The starting design is an antibody Fv whose heavy chain (HC) and light chain (LC) both rest against the target, a YceI family protein from Betaproteobacteria. All structures and effects on binding described here are computed, not measured.

Target sequence: MQLKTKATVLGARHFNDVVDGTKHDFTKIHVVMPVSTNSGAEVGFNTQTINFGTAAEFEKLKNLPFPVEAELDIELTTKGMVCHGFKHIGKAELKVAA

Starting design: VH: EVQLVQSGAEVKKPGSSVKVSCKASGYNFRSGGISWVRQAPGQGLEWMGEIVPIFDHIYYAQKFQGRVTITADESTSTAYMELSSLRSEDTAVYYCARLDWEIFALAYWGQGTLVTVSS VL: NFMLTQPHSVSESPGKTVTISCTRSSGSIEDDGVQWYQQRPGSAPTTVIYRDDERPSGVPDRFSGSIDSSSNSASLTISGLKTEDEADYYCQSGDSSQNVRVFGGGTKLTVL

This is the structural model for those sequences.
């Protein structure tokens, strides 16, 4: 399932190497997720680490003034969540929901 | 444990609407979605649509676009499916099923709600 | 928009092995995971396989799933068949580009 959403992104990491005979070549973004405050069971921030292409994509991100507000193109699959598009909107400020 | 409890069976006239509820328990409601699947008598499973609360997104099968409305109330952990302009062909058992958002698959199913459309 | 094609029915004797196929008409079977549901008469479906080959807790290991990319298909295999395995079986996959979930037509398994 595809969607477009605005989100706060805390940072990114990349990796391009072989571990135990397996090639890994990725960029991951750390996305703040909504929390439900209705039950009182959650406070603060919830986060998800989402795949954003290969390690080469990190060049698009490495100089951004994290945390940032971004518009993300996300694909939800049974094999994972993938970000296909990252559009920097501006600098983000973290606030705990009341 | 995850449970999905649906509203009771309904008998409706053609041209009316039905609203089926699906109350979820045993998990954080925003950490999963609810998918709606129906089954006409003697027939297979048909996907109608789903709601993904964590992204505030709703998806509808094209066949039902304009007749189906899927909503959720987080405060009661309840999803709803409303089908309007009912016809006899809409007679079916309507299931809700939980989407585990990490696997994005139908893991747990409600007991089903029989909707009968007759004059 | 793709279709998932299943045989209408299959039958096999107790203790034997049966395989139920699920062929995708367009796009790749690998584009999204394949789920399998068991539905006994008068009951809600239950999930027996998700993400191609994973079993939910409580599903016996005699249920297994697999993918064959060359035939663009998935398979549910049930070994050591028991009479309680007699049910309808549905495969399901998704097309994220079209935002749809697609079910196969279902297969009636008879255990003779």
């Amino acid at each position: 399932m595809q969607l477009k959403t605005k989100a706060t992104v805390l940072g990114a990491r990349h990796f391009n190497d072989v571990v135990d005979g397996t090639k890994h070549d990725f960029t991951k973004i750390h996305v703040v997720m909504p929390v439900s405050t209705n039950s009182g069971a959650e406070v603060g921030f919830n986060t998800q680490t989402i795949n954003f292409g290969t390690a080469a994509e990190f060049e698009k991100l490495k100089n951004l003034p994290f945390p940032v507000e971004a518009e993300l193109d996300i694909e939800l699959t049974t094999k994972g969540m993938v970000c296909h598009g990252f559009k920097h909107i501006g600098k983000a400020e973290l606030k705990v929901a009341a | 444990e995850v449970q999905l409890v649906q509203s009771g069976a309904e008998v409706k006239k053609p041209g009316s609407s039905v609203k089926v509820s699906c109350k979820a328990s045993g998990y954080n409601f925003r950490s999963g979605g609810i998918s709606w699947v129906r089954q006409a008598p003697g027939q297979g499973l048909e996907w109608m649509g789903e709601i993904v609360p964590i992204f505030d997104h709703i998806y509808y099968a094209q066949k039902f676009q304009g007749r189906v409305t899927i909503t959720a109330d987080e405060s009661t952990s309840t999803a709803y499916m409303e089908l309007s302009s009912l016809r006899s062909e809409d007679t079916a058992v309507y299931y809700c099923a939980r989407l585990d958002w990490e696997i994005f698959a139908l893991a747990y199913w409600g007991q089903g709600t029989l909707v009968t459309v007759s004059s | 928009n793709f279709m998932l094609t299943q045989p209408h029915s299959v039958s096999e004797s107790p203790g034997k092995t049966v395989t139920i196929s699920c062929t995708r008409s367009s796009g790749s079977i690998e584009d999204d995971g394949v789920q399998w549901y068991q539905q006994r008469p008068g009951s809600a479906p239950t999930t027996v396989i998700y993400r191609d080959d994973e079993r939910p807790s409580g599903v016996p290991d005699r249920f297994s799933g697999s993918i064959d990319s060359s035939s663009n298909s998935a398979s549910l295999t049930i070994s050591g068949l028991k009479t309680e395995d007699e049910a309808d079986y549905y495969c399901q996959s998704g097309d994220s580009s079209q935002n749809v979930r697609v079910f196969g037509g279902g297969t009636k398994l008879t255990v003779l």

Residues are numbered sequentially along each chain, not by an antibody scheme, and binder residues are marked HC or LC. The HC covers a largely hydrophobic surface on the target's strands, where HC Phe55 meets target Leu3, Thr5, Met33, Ile74, Leu76 and Met81, and HC Trp101 and HC Phe104 add further packing. To one side, HC Arg30 lies against target Pro34. The LC makes more polar contacts, with the target's Thr78–Lys79 loop and with its N-terminal Met1 and Gln2. Each mutant is made from, and compared with, the best design so far, called the baseline.

## HC Asn28 to Ser

Changing HC Asn28 to Ser in CDR-H1 leaves predicted affinity about the same. The asparagine only grazes target Ser36 and Glu42, whereas the serine packs against Ser36, and LC Arg51 gains contact with target Lys79. These additions appear to be worth little, and the starting design remains the baseline.

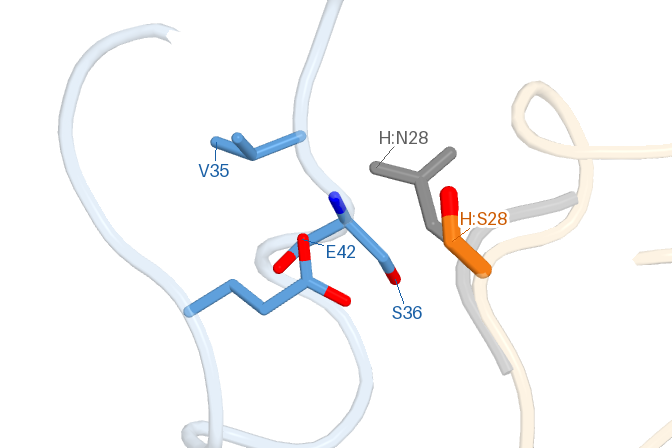
HC Asn28 (gray) to Ser (orange) near target Val35, Ser36 and Glu42 (blue), with the old binder laid onto the new pose. These views use one predicted model apiece and draw its polar contacts as dashes; a bond that most other predictions lack is treated as absent in the text.

## LC Asn99 to His

In CDR-L3, LC Asn99 to His is predicted to impair binding. The asparagine lies against target Met1 and Gln2 and hydrogen-bonds to the Gln2 backbone. The bulkier ring may be unable to reproduce that bond, although the mutant cannot be placed reliably enough to tell. Asparagine stays.

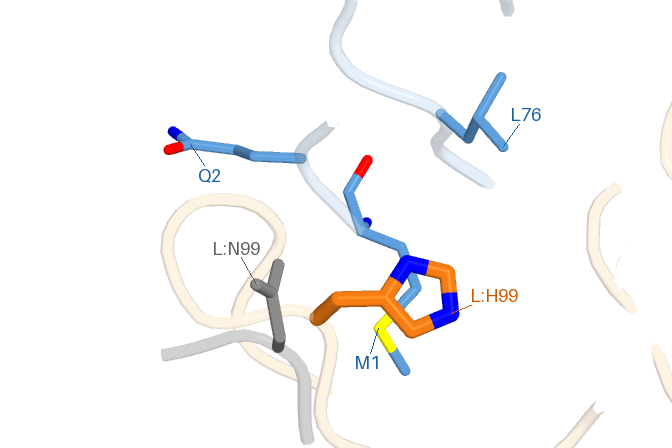
LC Asn99 to His near target Met1, Gln2 and Leu76, with the mutant laid onto the earlier pose.

## HC Arg30 to Phe

HC Arg30 to Phe, in CDR-H1, gives a large predicted gain. Where the arginine contacts only target Pro34, the phenylalanine covers Met33, Pro34 and Val35, a nonpolar stretch that plausibly suits a ring better than a charged group. Nearby, HC Asn28 gains a hydrogen bond to the Pro34 backbone and HC Ser31 reaches Met33, while HC Phe55 gives up target Met33 and Leu76. This mutant becomes the baseline.

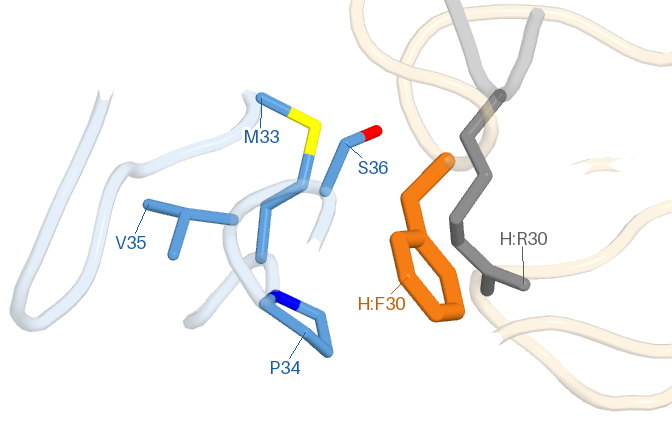
HC Arg30 to Phe beside target Met33, Pro34, Val35 and Ser36.

## HC Asn28 to His

For HC Asn28 to His, the predicted effect is negative. In this baseline the asparagine hydrogen-bonds to target Ser36 and the Pro34 backbone and touches Val35. Histidine instead contacts target Met33 and bonds to Glu42, while HC Phe30 loses Val35 and HC Ser31 loses Met33. The compact amide seems to fit this loop better and is kept.

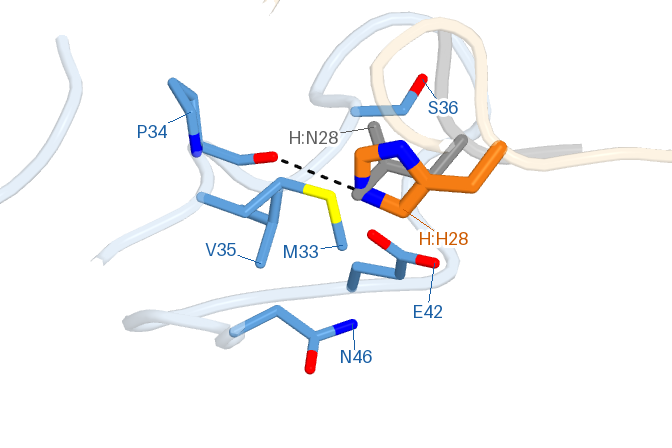
HC Asn28 to His among target Met33, Pro34, Val35, Ser36 and Glu42.

## HC Ile103 to Asp

With HC Ile103 to Asp in CDR-H3, predicted affinity falls. The isoleucine merely brushes target Thr78, and the aspartate is similarly loose against Thr77 and Thr78. However, the pose shifts, separating HC Phe30 from target Met33 and Pro34 and breaking the bond from HC Asn28 to Pro34. The cost probably arises there, away from the change, which is not kept.

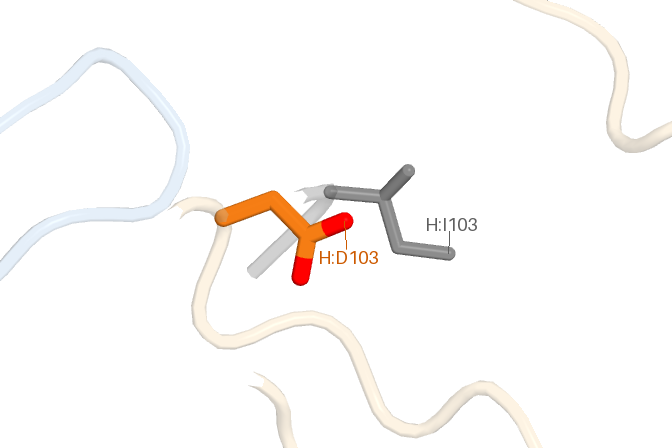
HC Ile103 to Asp, with the old binder laid onto the new pose and no target residue close enough to draw.

## LC Asp32 to Tyr

The predicted effect of LC Asp32 to Tyr, in CDR-L1, is neutral. The aspartate makes only glancing contact with target Thr78 in this baseline, as does the tyrosine, so the ring apparently finds nothing more to cover. HC Glu50 picks up target Met1, but the baseline stands.

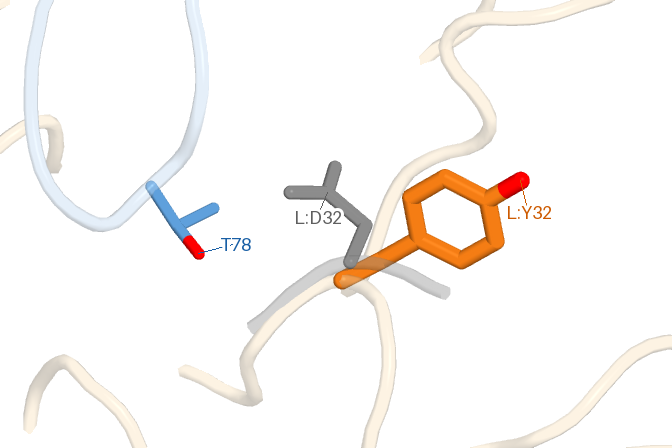
LC Asp32 to Tyr near target Thr78.

## HC Phe55 to Leu

Changing HC Phe55 to Leu in CDR-H2 brings a large predicted loss. The phenylalanine sits among target Leu3, Thr5, Ile74 and Met81. Leucine is also hydrophobic, but smaller and not flat, and presumably cannot span these strand residues. No dependable pose emerges for the mutant, and phenylalanine is retained.

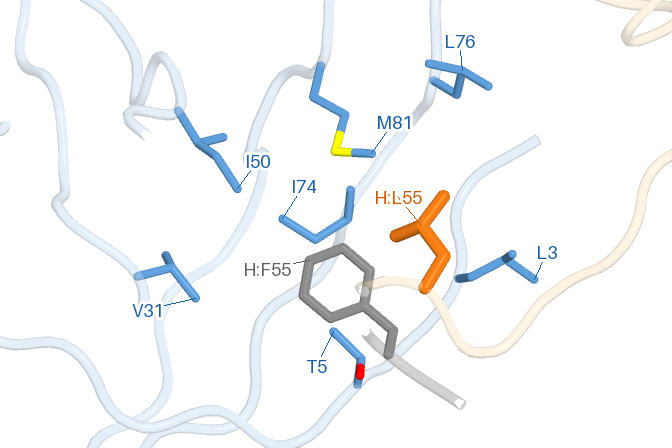
HC Phe55 to Leu among target Leu3, Thr5, Val31, Ile50, Ile74, Leu76 and Met81.

## HC Phe29 to Gln

HC Phe29 to Gln, in CDR-H1, is predicted to impair binding severely. The phenylalanine engages target Ser36 only through a backbone hydrogen bond, and the glutamine just skims Asn38. The pose moves, and HC Asn28 and HC Phe30 both lose target Pro34, the latter also losing Met33. The ring, which is kept, may support the loop shape that presents these neighbours.

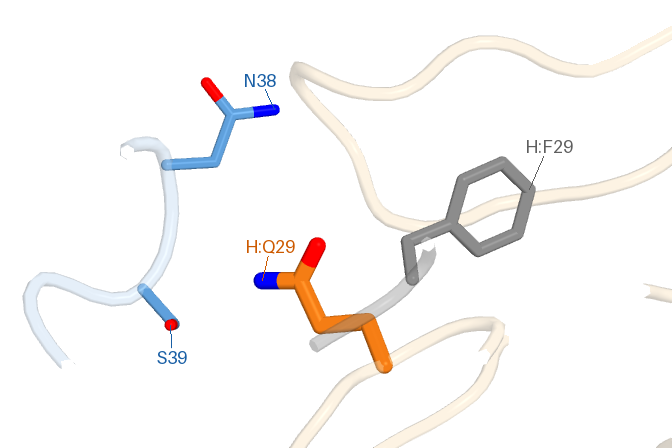
HC Phe29 to Gln near target Asn38 and Ser39, with the old binder laid onto the new pose.

## HC Ile103 to Lys

HC Ile103 to Lys makes little difference to predicted affinity. The faint contact with target Thr78 disappears, the lysine finds no lasting partner, and HC Phe30 loses target Val35. Isoleucine stays, but seems to contribute little directly, which suggests that the aspartate result reflects what was introduced more than what was removed.

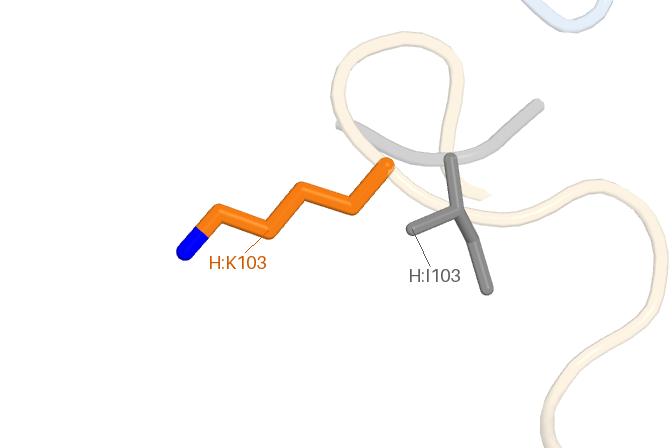
HC Ile103 to Lys, with no target residue near enough to show.

## HC Phe55 to Val

With HC Phe55 to Val, predicted affinity falls steeply. Short, branched valine is unlikely to reach across target Leu3, Thr5, Ile74 and Met81 as the ring does, though its pose is too uncertain to assign contacts. Together with leucine, it suggests that hydrophobicity alone is insufficient here. The baseline is unchanged.

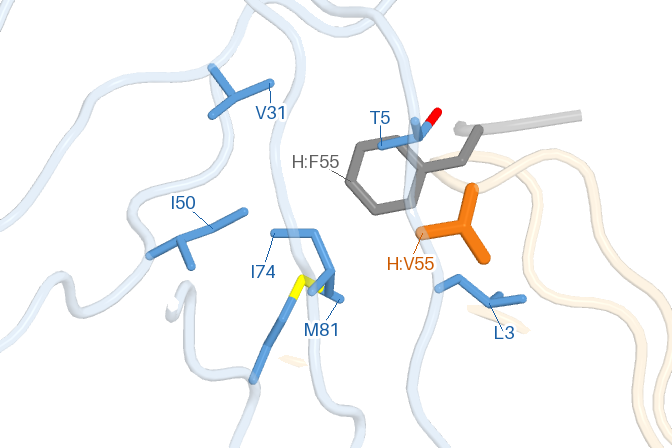
HC Phe55 to Val among target Leu3, Thr5, Val31, Ile50, Ile74 and Met81.

## HC Trp101 to Phe

In CDR-H3, HC Trp101 to Phe is predicted to improve binding. Tryptophan contacts target Leu76 and Met81 in the baseline, and phenylalanine keeps only Met81, so local packing does not explain the result. The smaller ring may let the Fv settle better, since hydrogen bonds appear between HC Asn28 and the target Ser36 backbone and between the LC Ser96 backbone and target Gln2. The change is carried forward.

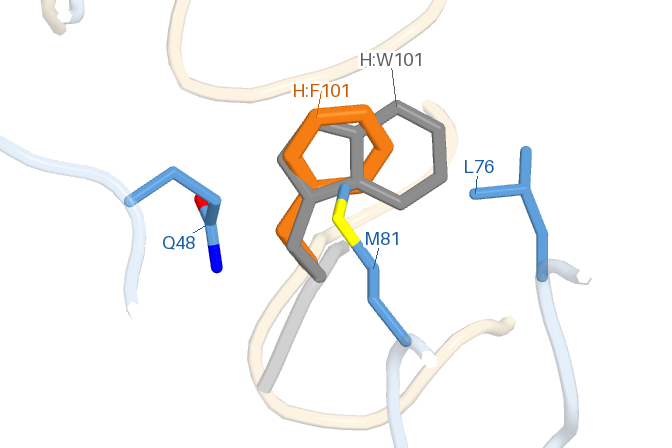
HC Trp101 to Phe near target Gln48, Leu76 and Met81.

## LC Gly94 to Leu

For LC Gly94 to Leu in CDR-L3, the predicted effect is positive. Glycine has no persistent contact, whereas leucine reaches target Met1, Thr77 and Thr78, probably filling vacant space between them. The LC Asp32 backbone gains a hydrogen bond to Thr78, while LC Gly33 and LC Arg51 lose theirs and HC Phe104 leaves Thr77. The new packing appears to outweigh these losses, and leucine joins the baseline.

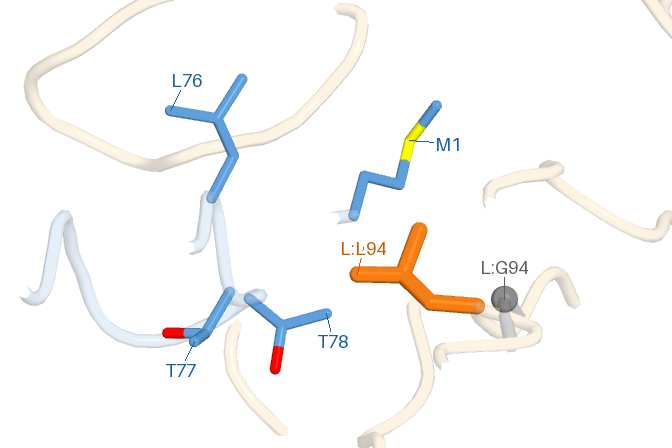
LC Gly94 to Leu beside target Met1, Leu76, Thr77 and Thr78.

## LC Asp52 to Glu

LC Asp52 to Glu, in CDR-L2, yields neither a clear predicted gain nor a loss. Both carboxylates form a salt bridge with target Lys79, whose flexibility probably accommodates the extra length. LC Arg51 regains a hydrogen bond to target Thr78 as LC Asp32 loses one. Aspartate remains.

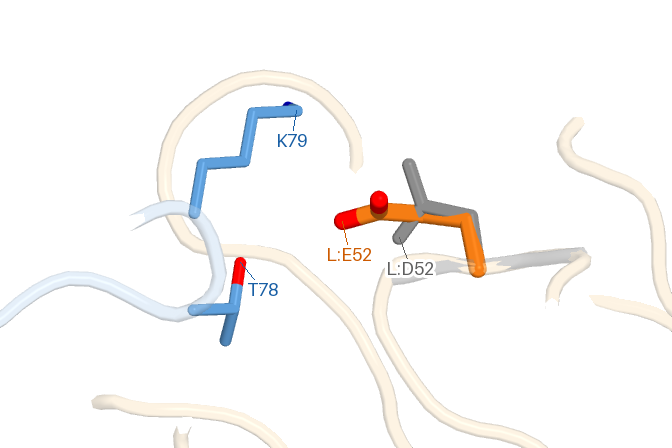
LC Asp52 to Glu near target Thr78 and Lys79.

## LC Gly33 to Asp

Changing LC Gly33 to Asp in CDR-L1 produces a predicted loss. Glycine scarcely meets target Thr78, while aspartate packs against it, hydrogen-bonds to it and forms a salt bridge with Lys79. Yet LC Leu94 loses target Thr77, and the backbones of LC Asp32 and LC Ser96 lose their bonds to target Thr78 and Gln2, respectively. The new contacts may not repay this disturbance and the cost of desolvating a charge, so glycine stays.

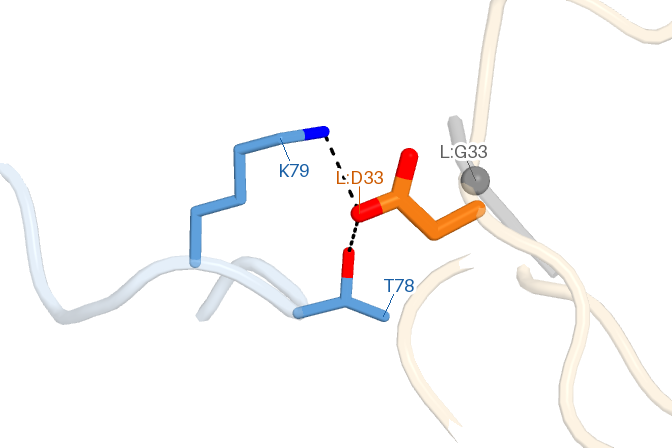
LC Gly33 to Asp beside target Thr78 and Lys79.

## HC Phe30 to Arg

HC Phe30 to Arg restores the starting residue, and the predicted effect is strongly negative. Arginine keeps target Pro34 but not Met33, and HC Asn28 loses target Val35 along with its bonds to the Pro34 and Ser36 backbones. This supports the inference that the ring both covers nonpolar surface and positions its neighbour. Phenylalanine is retained.

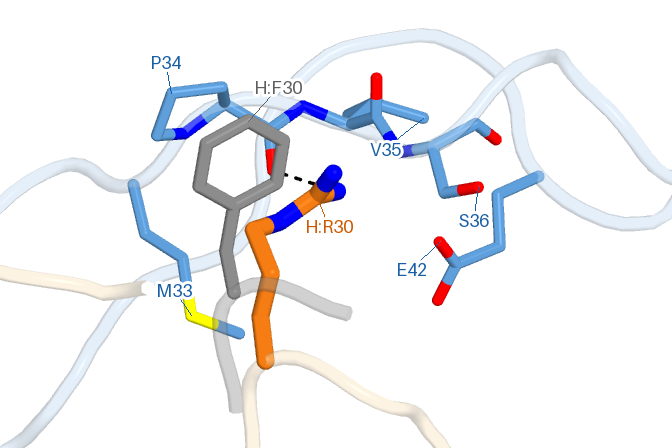
HC Phe30 to Arg near target Met33, Pro34, Val35, Ser36 and Glu42.

## LC Arg101 to Glu

The charge reversal LC Arg101 to Glu, in CDR-L3, is predicted to impair binding. Arginine lies against target Met1, which the shorter glutamate hardly reaches. HC Val52 also loses target Leu76, the HC Phe55 backbone loses its bond to target Thr5, and HC Phe104 repacks. Reach may matter as well as charge, but this mutant does not separate them. Arginine stays.

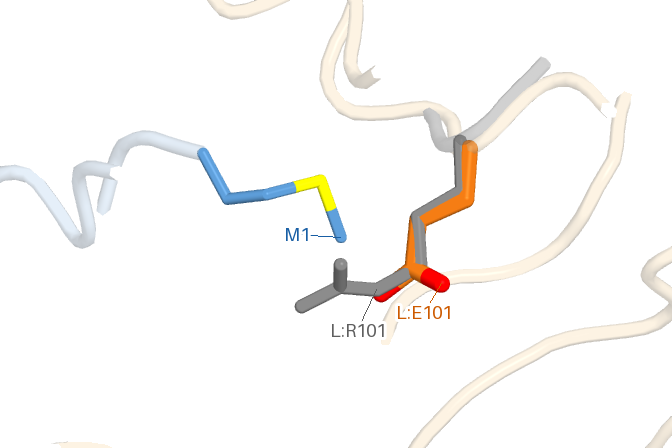
LC Arg101 to Glu beside target Met1.

## LC Asp52 to Gly

After LC Asp52 to Gly, predicted affinity holds roughly level. The salt bridge to target Lys79 vanishes and LC Asp32 loses its bond to target Thr78, while LC Arg51 gains packing and a hydrogen bond there. Either the bridge is worth little or the arginine compensates. The change is not adopted.

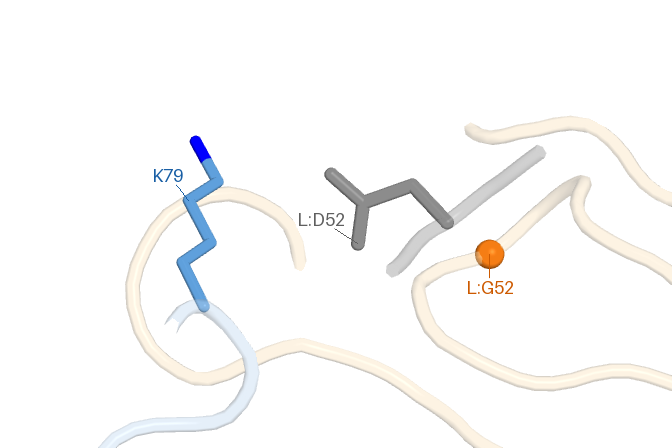
LC Asp52 to Gly near target Lys79.

## LC Asp32 to Glu

LC Asp32 to Glu has no appreciable predicted effect. Both residues bond to target Thr78 through their own backbone, and LC Arg101 loses target Met1 without evident cost. As with tyrosine, the side chain at this position seems unimportant, and aspartate is kept.

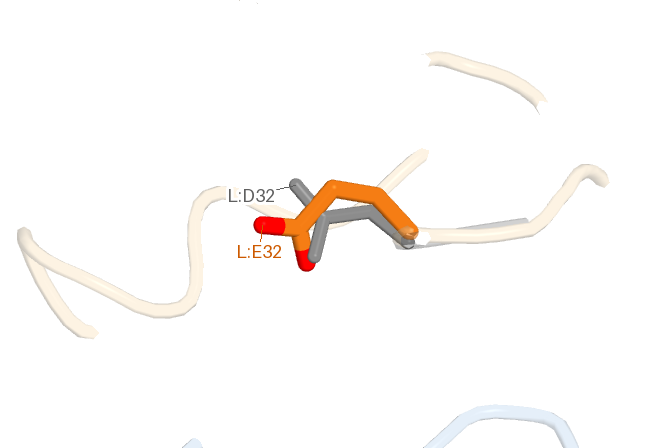
LC Asp32 to Glu, with no target residue close enough to appear.

## The resulting design and the target's preferences

The best design of the series combines HC Arg30 to Phe, HC Trp101 to Phe and LC Gly94 to Leu. It shows a large predicted gain over the start, and its interface is modelled with confidence.

Final design: VH: EVQLVQSGAEVKKPGSSVKVSCKASGYNFFSGGISWVRQAPGQGLEWMGEIVPIFDHIYYAQKFQGRVTITADESTSTAYMELSSLRSEDTAVYYCARLDFEIFALAYWGQGTLVTVSS VL: NFMLTQPHSVSESPGKTVTISCTRSSGSIEDDGVQWYQQRPGSAPTTVIYRDDERPSGVPDRFSGSIDSSSNSASLTISGLKTEDEADYYCQSLDSSQNVRVFGGGTKLTVL

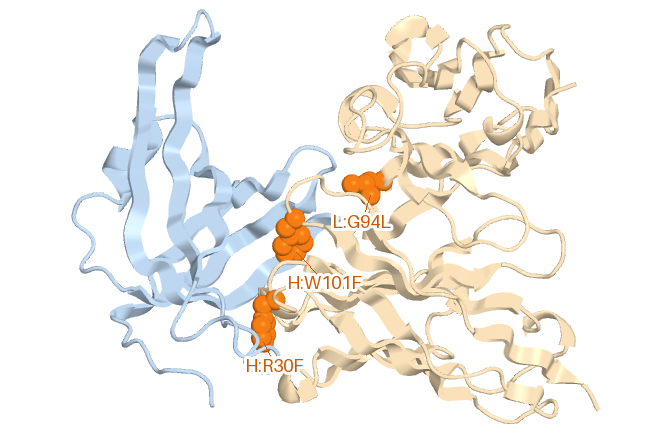
The whole final complex, with the target pale blue, the binder pale orange and the side chains that differ from the start as orange spheres.

Above all, the predictions favor aromatic side chains at HC Phe55, against target Leu3, Thr5, Ile74 and Met81, and at HC Phe30, against target Met33 and Pro34. Beside the latter, they favor HC Phe29, probably as structural support, and a small polar residue such as HC Asn28 that can bond to the target loop. Phenylalanine is preferred to tryptophan at HC position 101, next to target Met81. Around the target's N-terminus, the preferred set is nonpolar LC Leu94, the amide of LC Asn99, and arginine over glutamate at LC position 101.

LC positions 32 and 52 tolerate the changes tried, suggesting that polar side-chain contacts with target Thr78 and Lys79 are secondary. The predictions disfavor smaller aliphatic residues at HC position 55, arginine at HC position 30, glutamine at HC position 29, histidine in place of HC Asn28 or LC Asn99, and aspartate at HC position 103 or LC position 33. Overall, they favor well-fitted nonpolar packing that preserves the surrounding backbone hydrogen bonds.